User: A phenylalanine on a helix stands out at this site on the archaeal VapC9 PIN-like domain-containing protein. How does my starting nanobody meet it?

Target: MYVIVDTSSMLFAMESRKSAIDTVELKYPGKGILISKGVIKELSGIGSGKGKRAATARSCLEILKLKNVKVDSNTGNVDRWILSRAGESDIYCVITNDTELFNRLRFKNIAVFKLSRNGILK

Starting nanobody: QLQLVESGGGLVQAGGSLRLSCTASGSTESMGWFRQGPGKEREFVASIEVRSGKKYYVDSVKGRFTISRDNAKNTLYLQMNSLKSEDTAVYYCAAEPPNSPDYELHWGKGTRVTVSS

Modelled complex:
Amino acid sequence: MYVIVDTSSMLFAMESRKSAIDTVELKYPGKGILISKGVIKELSGIGSGKGKRAATARSCLEILKLKNVKVDSNTGNVDRWILSRAGESDIYCVITNDTELFNRLRFKNIAVFKLSRNGILK
Amino acid sequence: QLQLVESGGGLVQAGGSLRLSCTASGSTESMGWFRQGPGKEREFVASIEVRSGKKYYVDSVKGRFTISRDNAKNTLYLQMNSLKSEDTAVYYCAAEPPNSPDYELHWGKGTRVTVSS
């Protein structure tokens, strides 16, 4: 079983100097973590800029290098991929801090949660 | 383009009941309700799959709210019973049209529900 993590949740956690990957691993021991290759592209694009958000994105990329995360080859739109992929039987839930994506997933009755500073919220 | 028109909002006292309606101008795969309270993000309330009739609710409204649909009128309903002050919000009808590759939700303009203590 896999937990899908998106760009928004990674950036949200890193704003408090925390790893979304570590948070998910602690909450869901024994589950794999799945991202789209599009997440890496989004983080790289943000990280090529200047300022705090760019530095945050680069830190997320460093965490992804250190962690055993499964990467789907999809390089297209991440939200579209999540909406189609999350309905498959090997997906346990989705983690996102993007309210529009969260609402679309809830409407489809897909298990979805937002990250908080101290844990995962519904 | 799919059009959604809500009605039935209003002022009601706590413990009271209200029924919301939403008429769709075309075919839908699923229909449902979201709400946005003062200073809050829009949140899911309930949805129904048009063909299967399966219904889904947020936990805070289970046992109090009932979603239903009249297929002949292409109209969605939300029966809201045992209303609480925290149910005060603008309620939005939402629908997913059939064969939507992006799973895009179409939205109504909303109807205001105010629950007074």

Expert: The structures and binding outcomes here are all predicted, not measured. Numbering runs sequentially along each chain, with no antibody scheme.

That residue is target Phe107, and the binder surrounds it with Ser30, Phe34, Phe44, Ser47, Ala94 and Leu105. Binder Tyr103 lies against target Leu83, Ser84 and Lys108, while binder Glu41, Asp59 and Asp102 form salt bridges with target Lys114, Lys122 and Arg80, respectively. Each step is compared with the baseline, the best design so far.

User: What do the binder substitutions S47I and D102E do?

Expert: They come out far behind in the prediction. Binder Ser47 hydrogen-bonds to the backbone of target Phe107, which an isoleucine side chain cannot do, and glutamate lengthens the acid facing target Arg80. Either could matter, but the variant has no reliable placement to inspect.

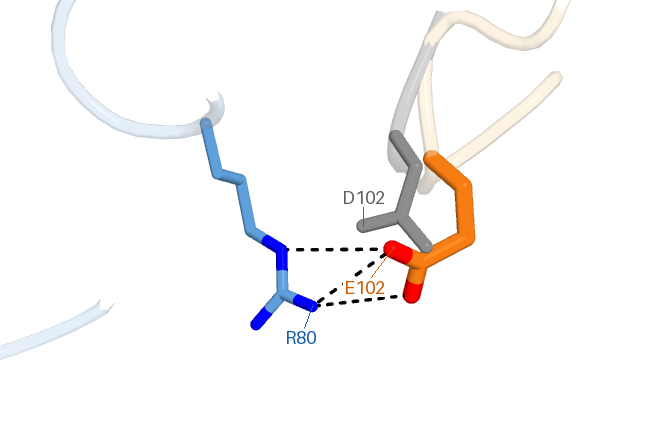
D102E beside target Arg80, with the old side chain gray, the new one orange and target residues blue. Only one of the repeated predictions is pictured each time, with dashes for its possible hydrogen bonds; a bond that most other predictions lack is treated as absent in the text.

User: What about Y56F with P101S?

Expert: The prediction is about level, so neither is kept. Binder residue 56 rests on target Asn109 with or without its hydroxyl. Binder Ser101 makes a backbone hydrogen bond to target Arg80, which proline only grazes, without any net gain for the pair.

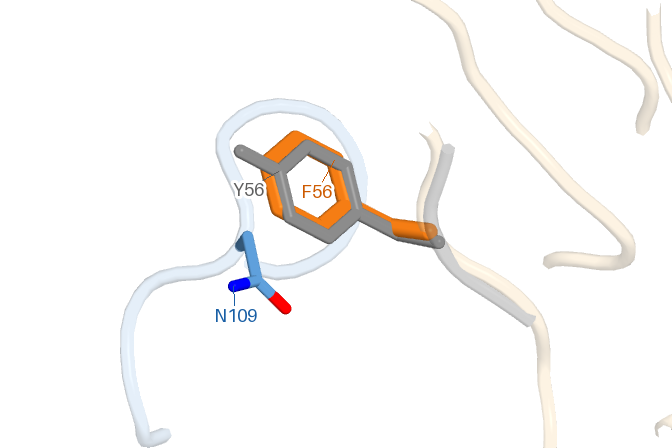
Y56F beside target Asn109.

User: And S30N?

Expert: It also comes out about even and is not adopted. Asparagine, a somewhat larger polar residue, sits against target Phe107 as serine does. Elsewhere, binder Glu41 loses its hydrogen bond to target Thr99.

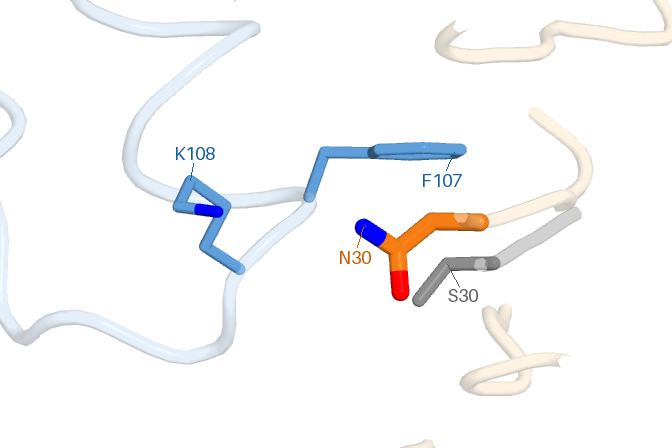
S30N with target Phe107 and Lys108.

User: How does L105Y fare?

Expert: It falls far behind in the prediction. Binder Leu105 nestles against target Arg104 and Phe107, whereas the tyrosine variant cannot be placed with confidence. A longer, rigid ring with a polar tip may fit poorly in a space that suits leucine.

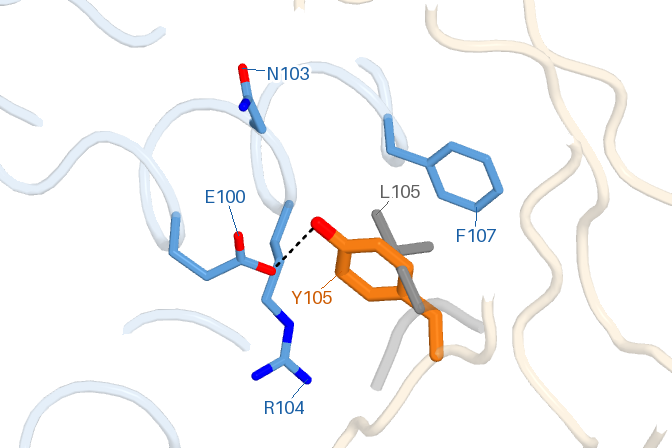
L105Y among target Glu100, Asn103, Arg104 and Phe107.

User: What happens with E49R?

Expert: This step comes out ahead in the prediction and becomes the baseline. Binder Glu49 has no lasting contact with the target, but arginine hydrogen-bonds to the backbone of target Phe107 and lies along Lys108. Its reach and its ability to donate hydrogen bonds plausibly explain the gain, despite the lysine's like charge.

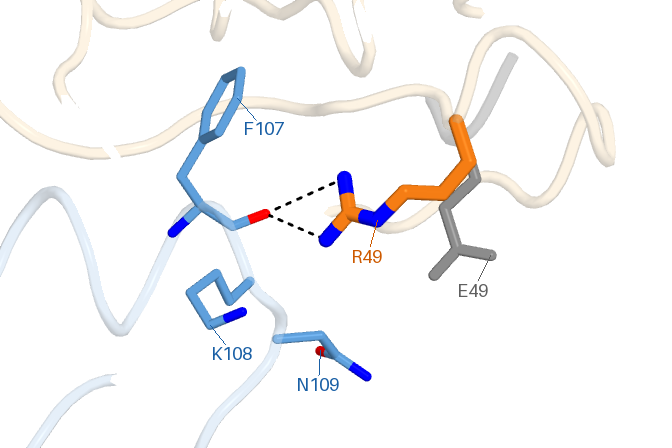
E49R with target Phe107, Lys108 and Asn109.

User: And Y56H together with A94W?

Expert: The prediction puts them far behind, with no dependable bound arrangement. In the baseline, binder Tyr56 meets target Asn109 and the small Ala94 sits by target Phe107. Tryptophan might crowd that ring, though the histidine's effect cannot be separated out.

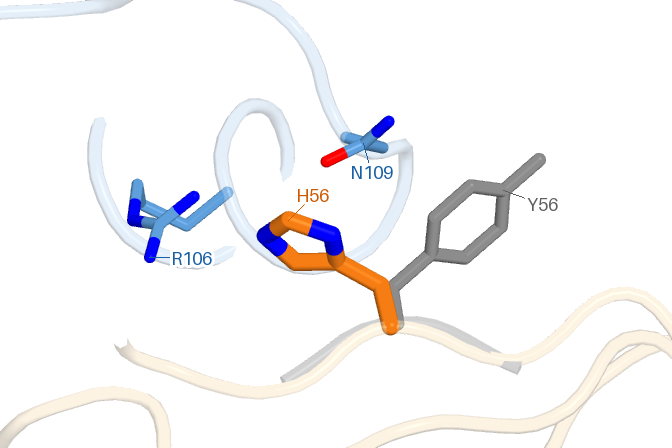
Y56H near target Arg106 and Asn109, with the variant laid onto the earlier design's pose.

User: What does E96R do?

Expert: It lands far behind the baseline. Binder residue 96 only brushes target Phe107, whether it is glutamate or arginine. The charge reverses, but the contacts do not explain so large a predicted loss.

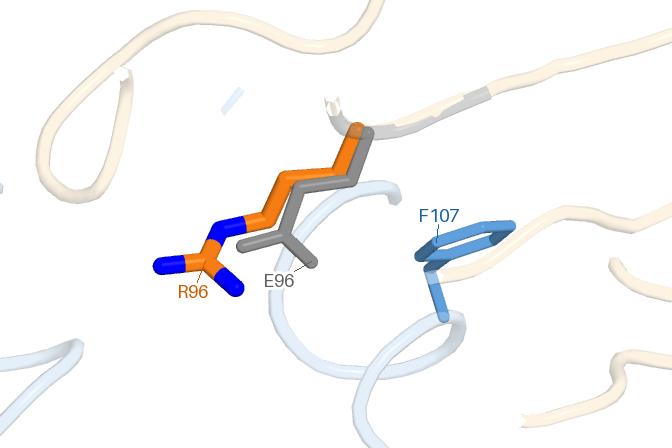
E96R beside target Phe107.

User: And the binder substitution E104R?

Expert: That is roughly a tie in the prediction, so binder Glu104 stays. Both side chains make only glancing contact with the target's Arg104, which may be why charge matters little here.

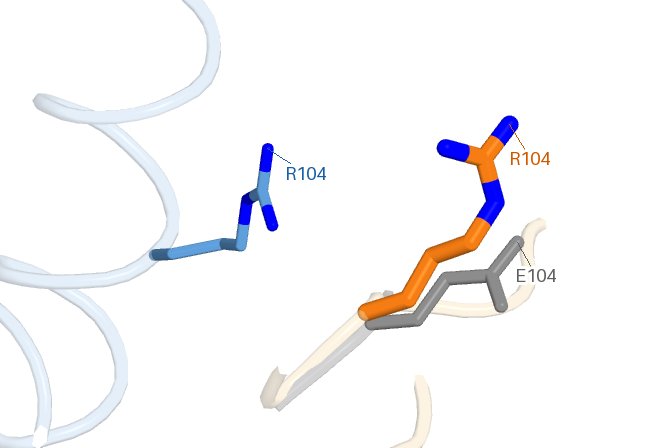
Binder E104R beside target Arg104.

User: How about R49E with L105H?

Expert: The pair comes out far behind, and its position on the target is uncertain. It removes binder Arg49, with its contacts to target Phe107 and Lys108, and puts a polar ring where Leu105 meets target Arg104 and Phe107. Both substitutions may contribute.

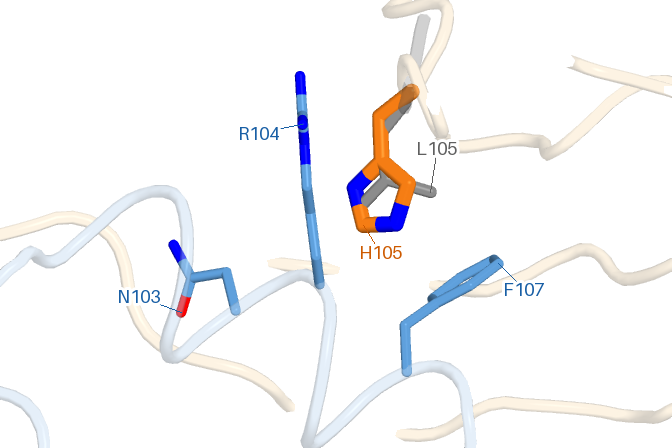
L105H with target Asn103, Arg104 and Phe107.

User: What do S30Y and D102Y give?

Expert: They finish about level with the baseline, which stands. Binder Tyr30 keeps serine's contact with target Phe107 and also reaches Lys108. Binder Tyr102 trades the salt bridge to target Arg80 for packing, retaining a backbone hydrogen bond to target Arg104. Meanwhile target Lys108 gains a salt bridge with binder Glu96 and loses contact with binder Tyr103, so gains and losses may cancel.

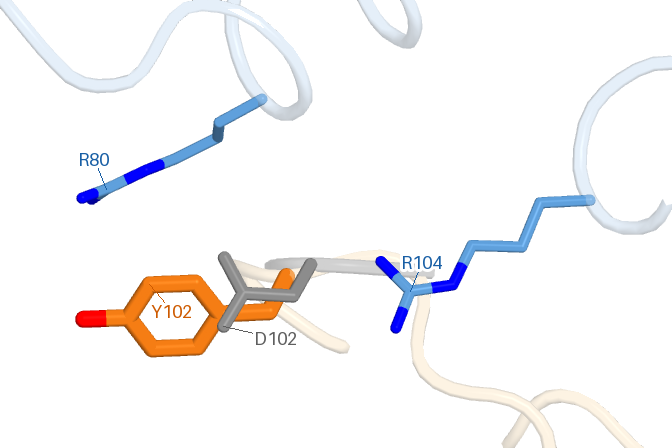
D102Y with target Arg80 and Arg104.

User: What about E96R combined with Y103W?

Expert: Together they come out ahead in the prediction, and both join Arg49 in the baseline. Where binder Tyr103 lies on target Leu83 and Lys108, tryptophan covers Arg80 and Leu83 and makes a backbone hydrogen bond to target Arg104. Binder Arg96 sits near target Lys108, a normally unfavorable pairing of like charges.

The wider interface shifts too. Binder Phe44 gains packing and a backbone hydrogen bond with target Asn103, binder Glu41 exchanges its salt bridge to target Lys114 for contact with Thr99, and binder Asp102 loses its bonds to target Arg80 and Arg104. Since E96R alone falls far behind, the broader tryptophan ring probably drives the gain, although the two may interact.

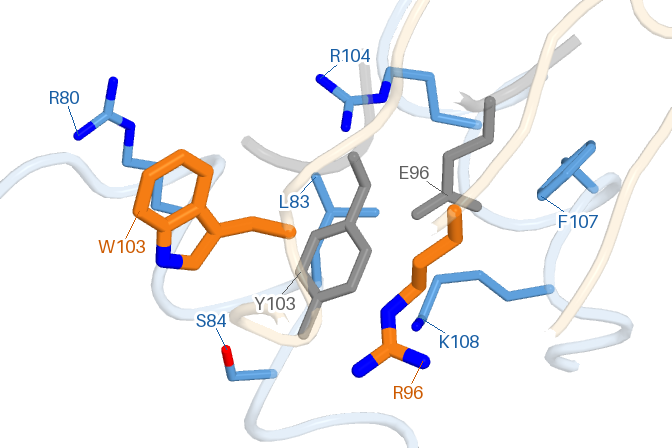
Y103W and E96R with target Arg80, Leu83, Ser84, Arg104, Phe107 and Lys108.

User: And P98L with N99G?

Expert: This step moves ahead in the prediction, and both substitutions carry forward. Neither binder position holds a steady contact before or after, and binder Leu105 actually loses its packing with target Arg104, so contacts do not account for the gain. Removing proline and adding glycine may let the loop bearing Trp103 settle more comfortably.

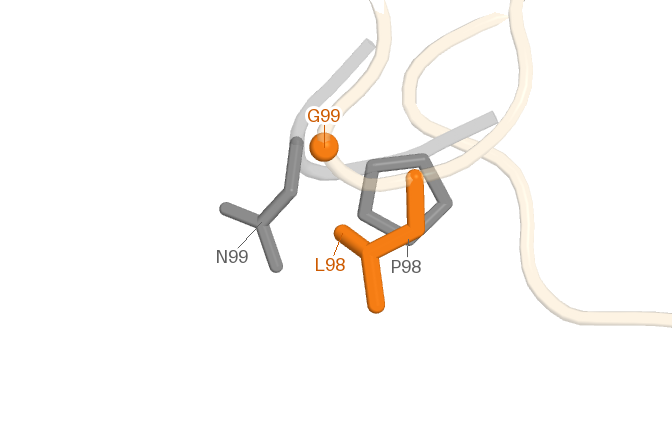
P98L and N99G, with no target residue close enough to be drawn.

User: How do A94V and D102H compare?

Expert: They trail far behind in the prediction. Binder Val94 presses on target Phe107, which alanine now only skims. Binder His102 keeps aspartate's contact with target Ser84 and hydrogen-bonds to Lys108 through its side chain instead of its backbone. Nothing there is obviously harmful, so crowding or the lost negative charge are only possibilities.

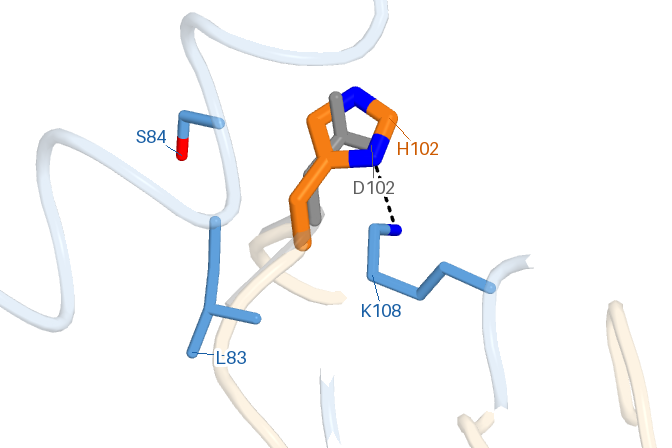
D102H with target Leu83, Ser84 and Lys108.

User: What about S30A with W103Y?

Expert: The prediction places this pair far behind. Yet binder Ala30 still touches target Phe107, and Tyr103 retains tryptophan's packing on target Arg80 and Leu83 and its backbone hydrogen bond to Arg104. A smaller ring may cover the same partners less fully, but serine's missing hydroxyl could also count.

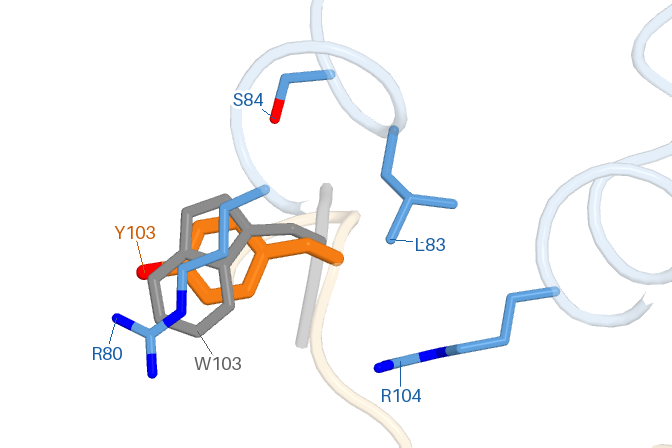
W103Y with target Arg80, Leu83, Ser84 and Arg104.

User: And G32T with R49K?

Expert: They end up far behind, with no trustworthy model of the complex. In this baseline, binder Gly32 only just reaches target Phe107, as Arg49 does target Lys108. Threonine adds a branched side chain where there may be no room, and lysine offers fewer hydrogen bonds than arginine. Neither effect is isolated.

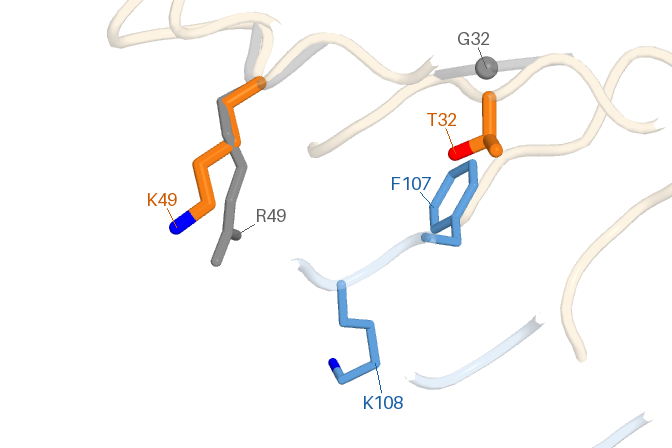
R49K and G32T near target Phe107 and Lys108, with the variant laid onto the earlier design's pose.

User: What comes of D102W and W103E?

Expert: They come out behind in the prediction. Binder Trp102 leaves aspartate's partners, target Ser84 and Lys108, and takes over the Arg80 packing and the backbone hydrogen bond to Arg104. Binder Glu103 keeps contact with target Leu83 and forms a salt bridge with Lys108. Among other shifts, binder Arg42 and Phe44 lose backbone hydrogen bonds to target Asn103. The relocated tryptophan seems to compensate only in part.

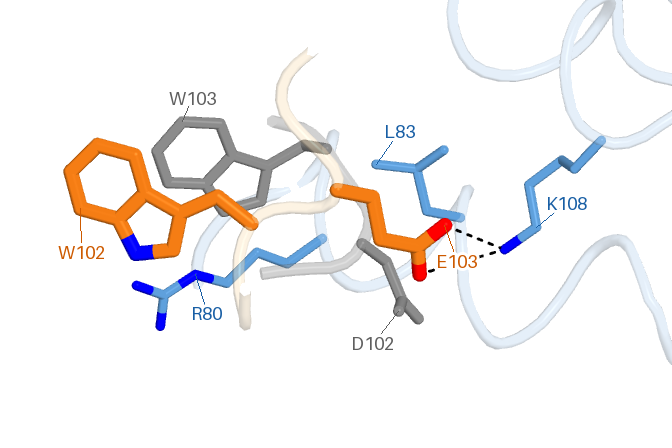
W103E and D102W with target Arg80, Leu83 and Lys108, with the old binder laid onto the new pose.

User: What does S30A do alone?

Expert: It is behind in the prediction. Contact with target Phe107 persists, but binder Arg42 loses its backbone hydrogen bond to target Asn103, so the serine may help seat the binder indirectly. The loss is smaller than with W103Y added, which supports a separate contribution from Trp103.

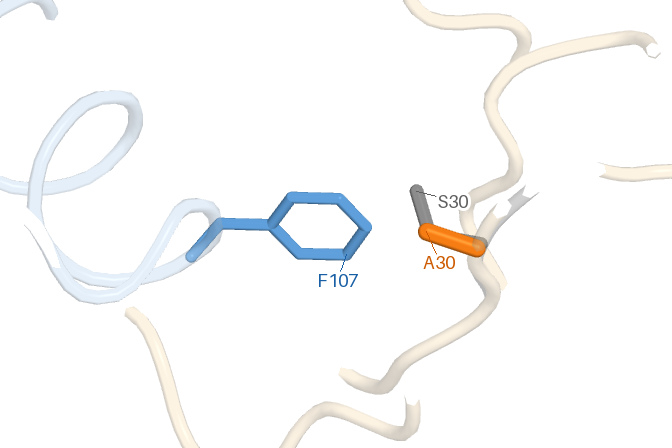
S30A beside target Phe107.

User: How about W103I and L105Q?

Expert: That variant drops far behind, and the prediction cannot settle where it sits. Isoleucine lacks the broad face that binder Trp103 lays over target Arg80 and Leu83, while glutamine puts a polar amide where Leu105 meets target Phe107. Two packing surfaces are probably compromised at once.

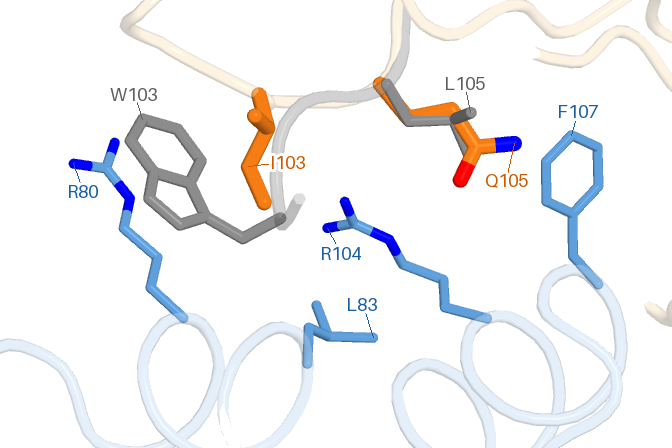
W103I and L105Q near target Arg80, Leu83, Arg104 and Phe107, with the variant laid onto the earlier design's pose.

User: And W103G with E104R?

Expert: These come out far behind in the prediction. Binder Gly103 loses the packing on target Arg80 and Leu83 and scarcely reaches target Arg104, and the backbone hydrogen bonds to target Asn103 disappear. The binder's new Arg104 forms a salt bridge with target Glu100, but this and other new contacts apparently cannot replace the ring.

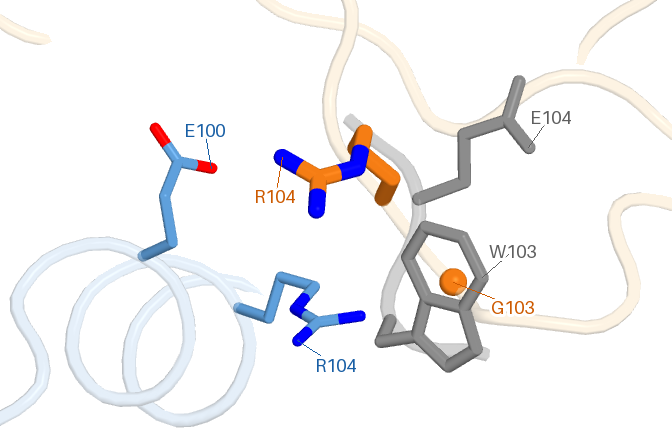
W103G and E104R near target Glu100 and Arg104, with the old binder laid onto the new pose.

User: Which design is best overall?

Expert: The one carrying E49R, E96R, P98L, N99G and Y103W, which comes out far ahead of the start in the prediction and has a confidently modelled interface.

Final nanobody: QLQLVESGGGLVQAGGSLRLSCTASGSTESMGWFRQGPGKEREFVASIRVRSGKKYYVDSVKGRFTISRDNAKNTLYLQMNSLKSEDTAVYYCAARPLGSPDWELHWGKGTRVTVSS

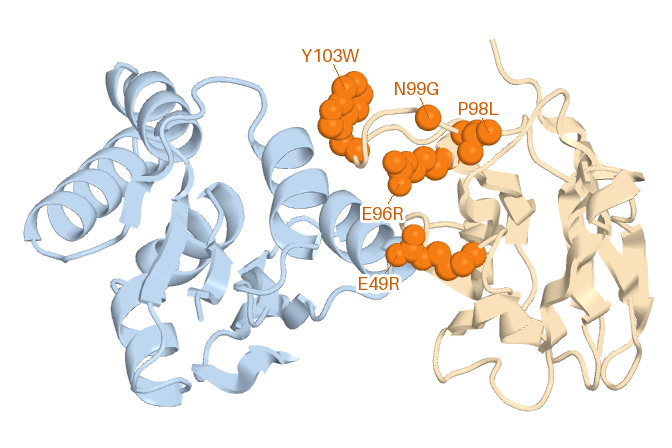
The whole final complex, with the target pale blue, the binder pale orange and side chains that differ from the start as orange spheres.

User: So what does this target want from a binder?

Expert: The predictions favor a close fit around target Phe107: aromatic binder Phe34 and Phe44, aliphatic Leu105, and small polar Ser47 bonding to the target backbone. Serine does better than alanine at binder position 30, although larger polar residues are tolerated on earlier baselines.

They also favor tryptophan at binder position 103, spanning target Arg80 and Leu83, along with backbone hydrogen bonds to target Asn103. On the binder, Arg49 helps when introduced, though its contacts later fade, and Leu98 and Gly99 help as a pair without steady target contact. Arg96 is supported only alongside Trp103.

The predictions argue against tyrosine at binder position 105 and, less surely because the substitutions come in pairs, against other polar residues there, smaller residues at 103, and added bulk at 32, 47 or 94. Extra salt bridges appear to be a poor trade for the packing around target Phe107 and Leu83.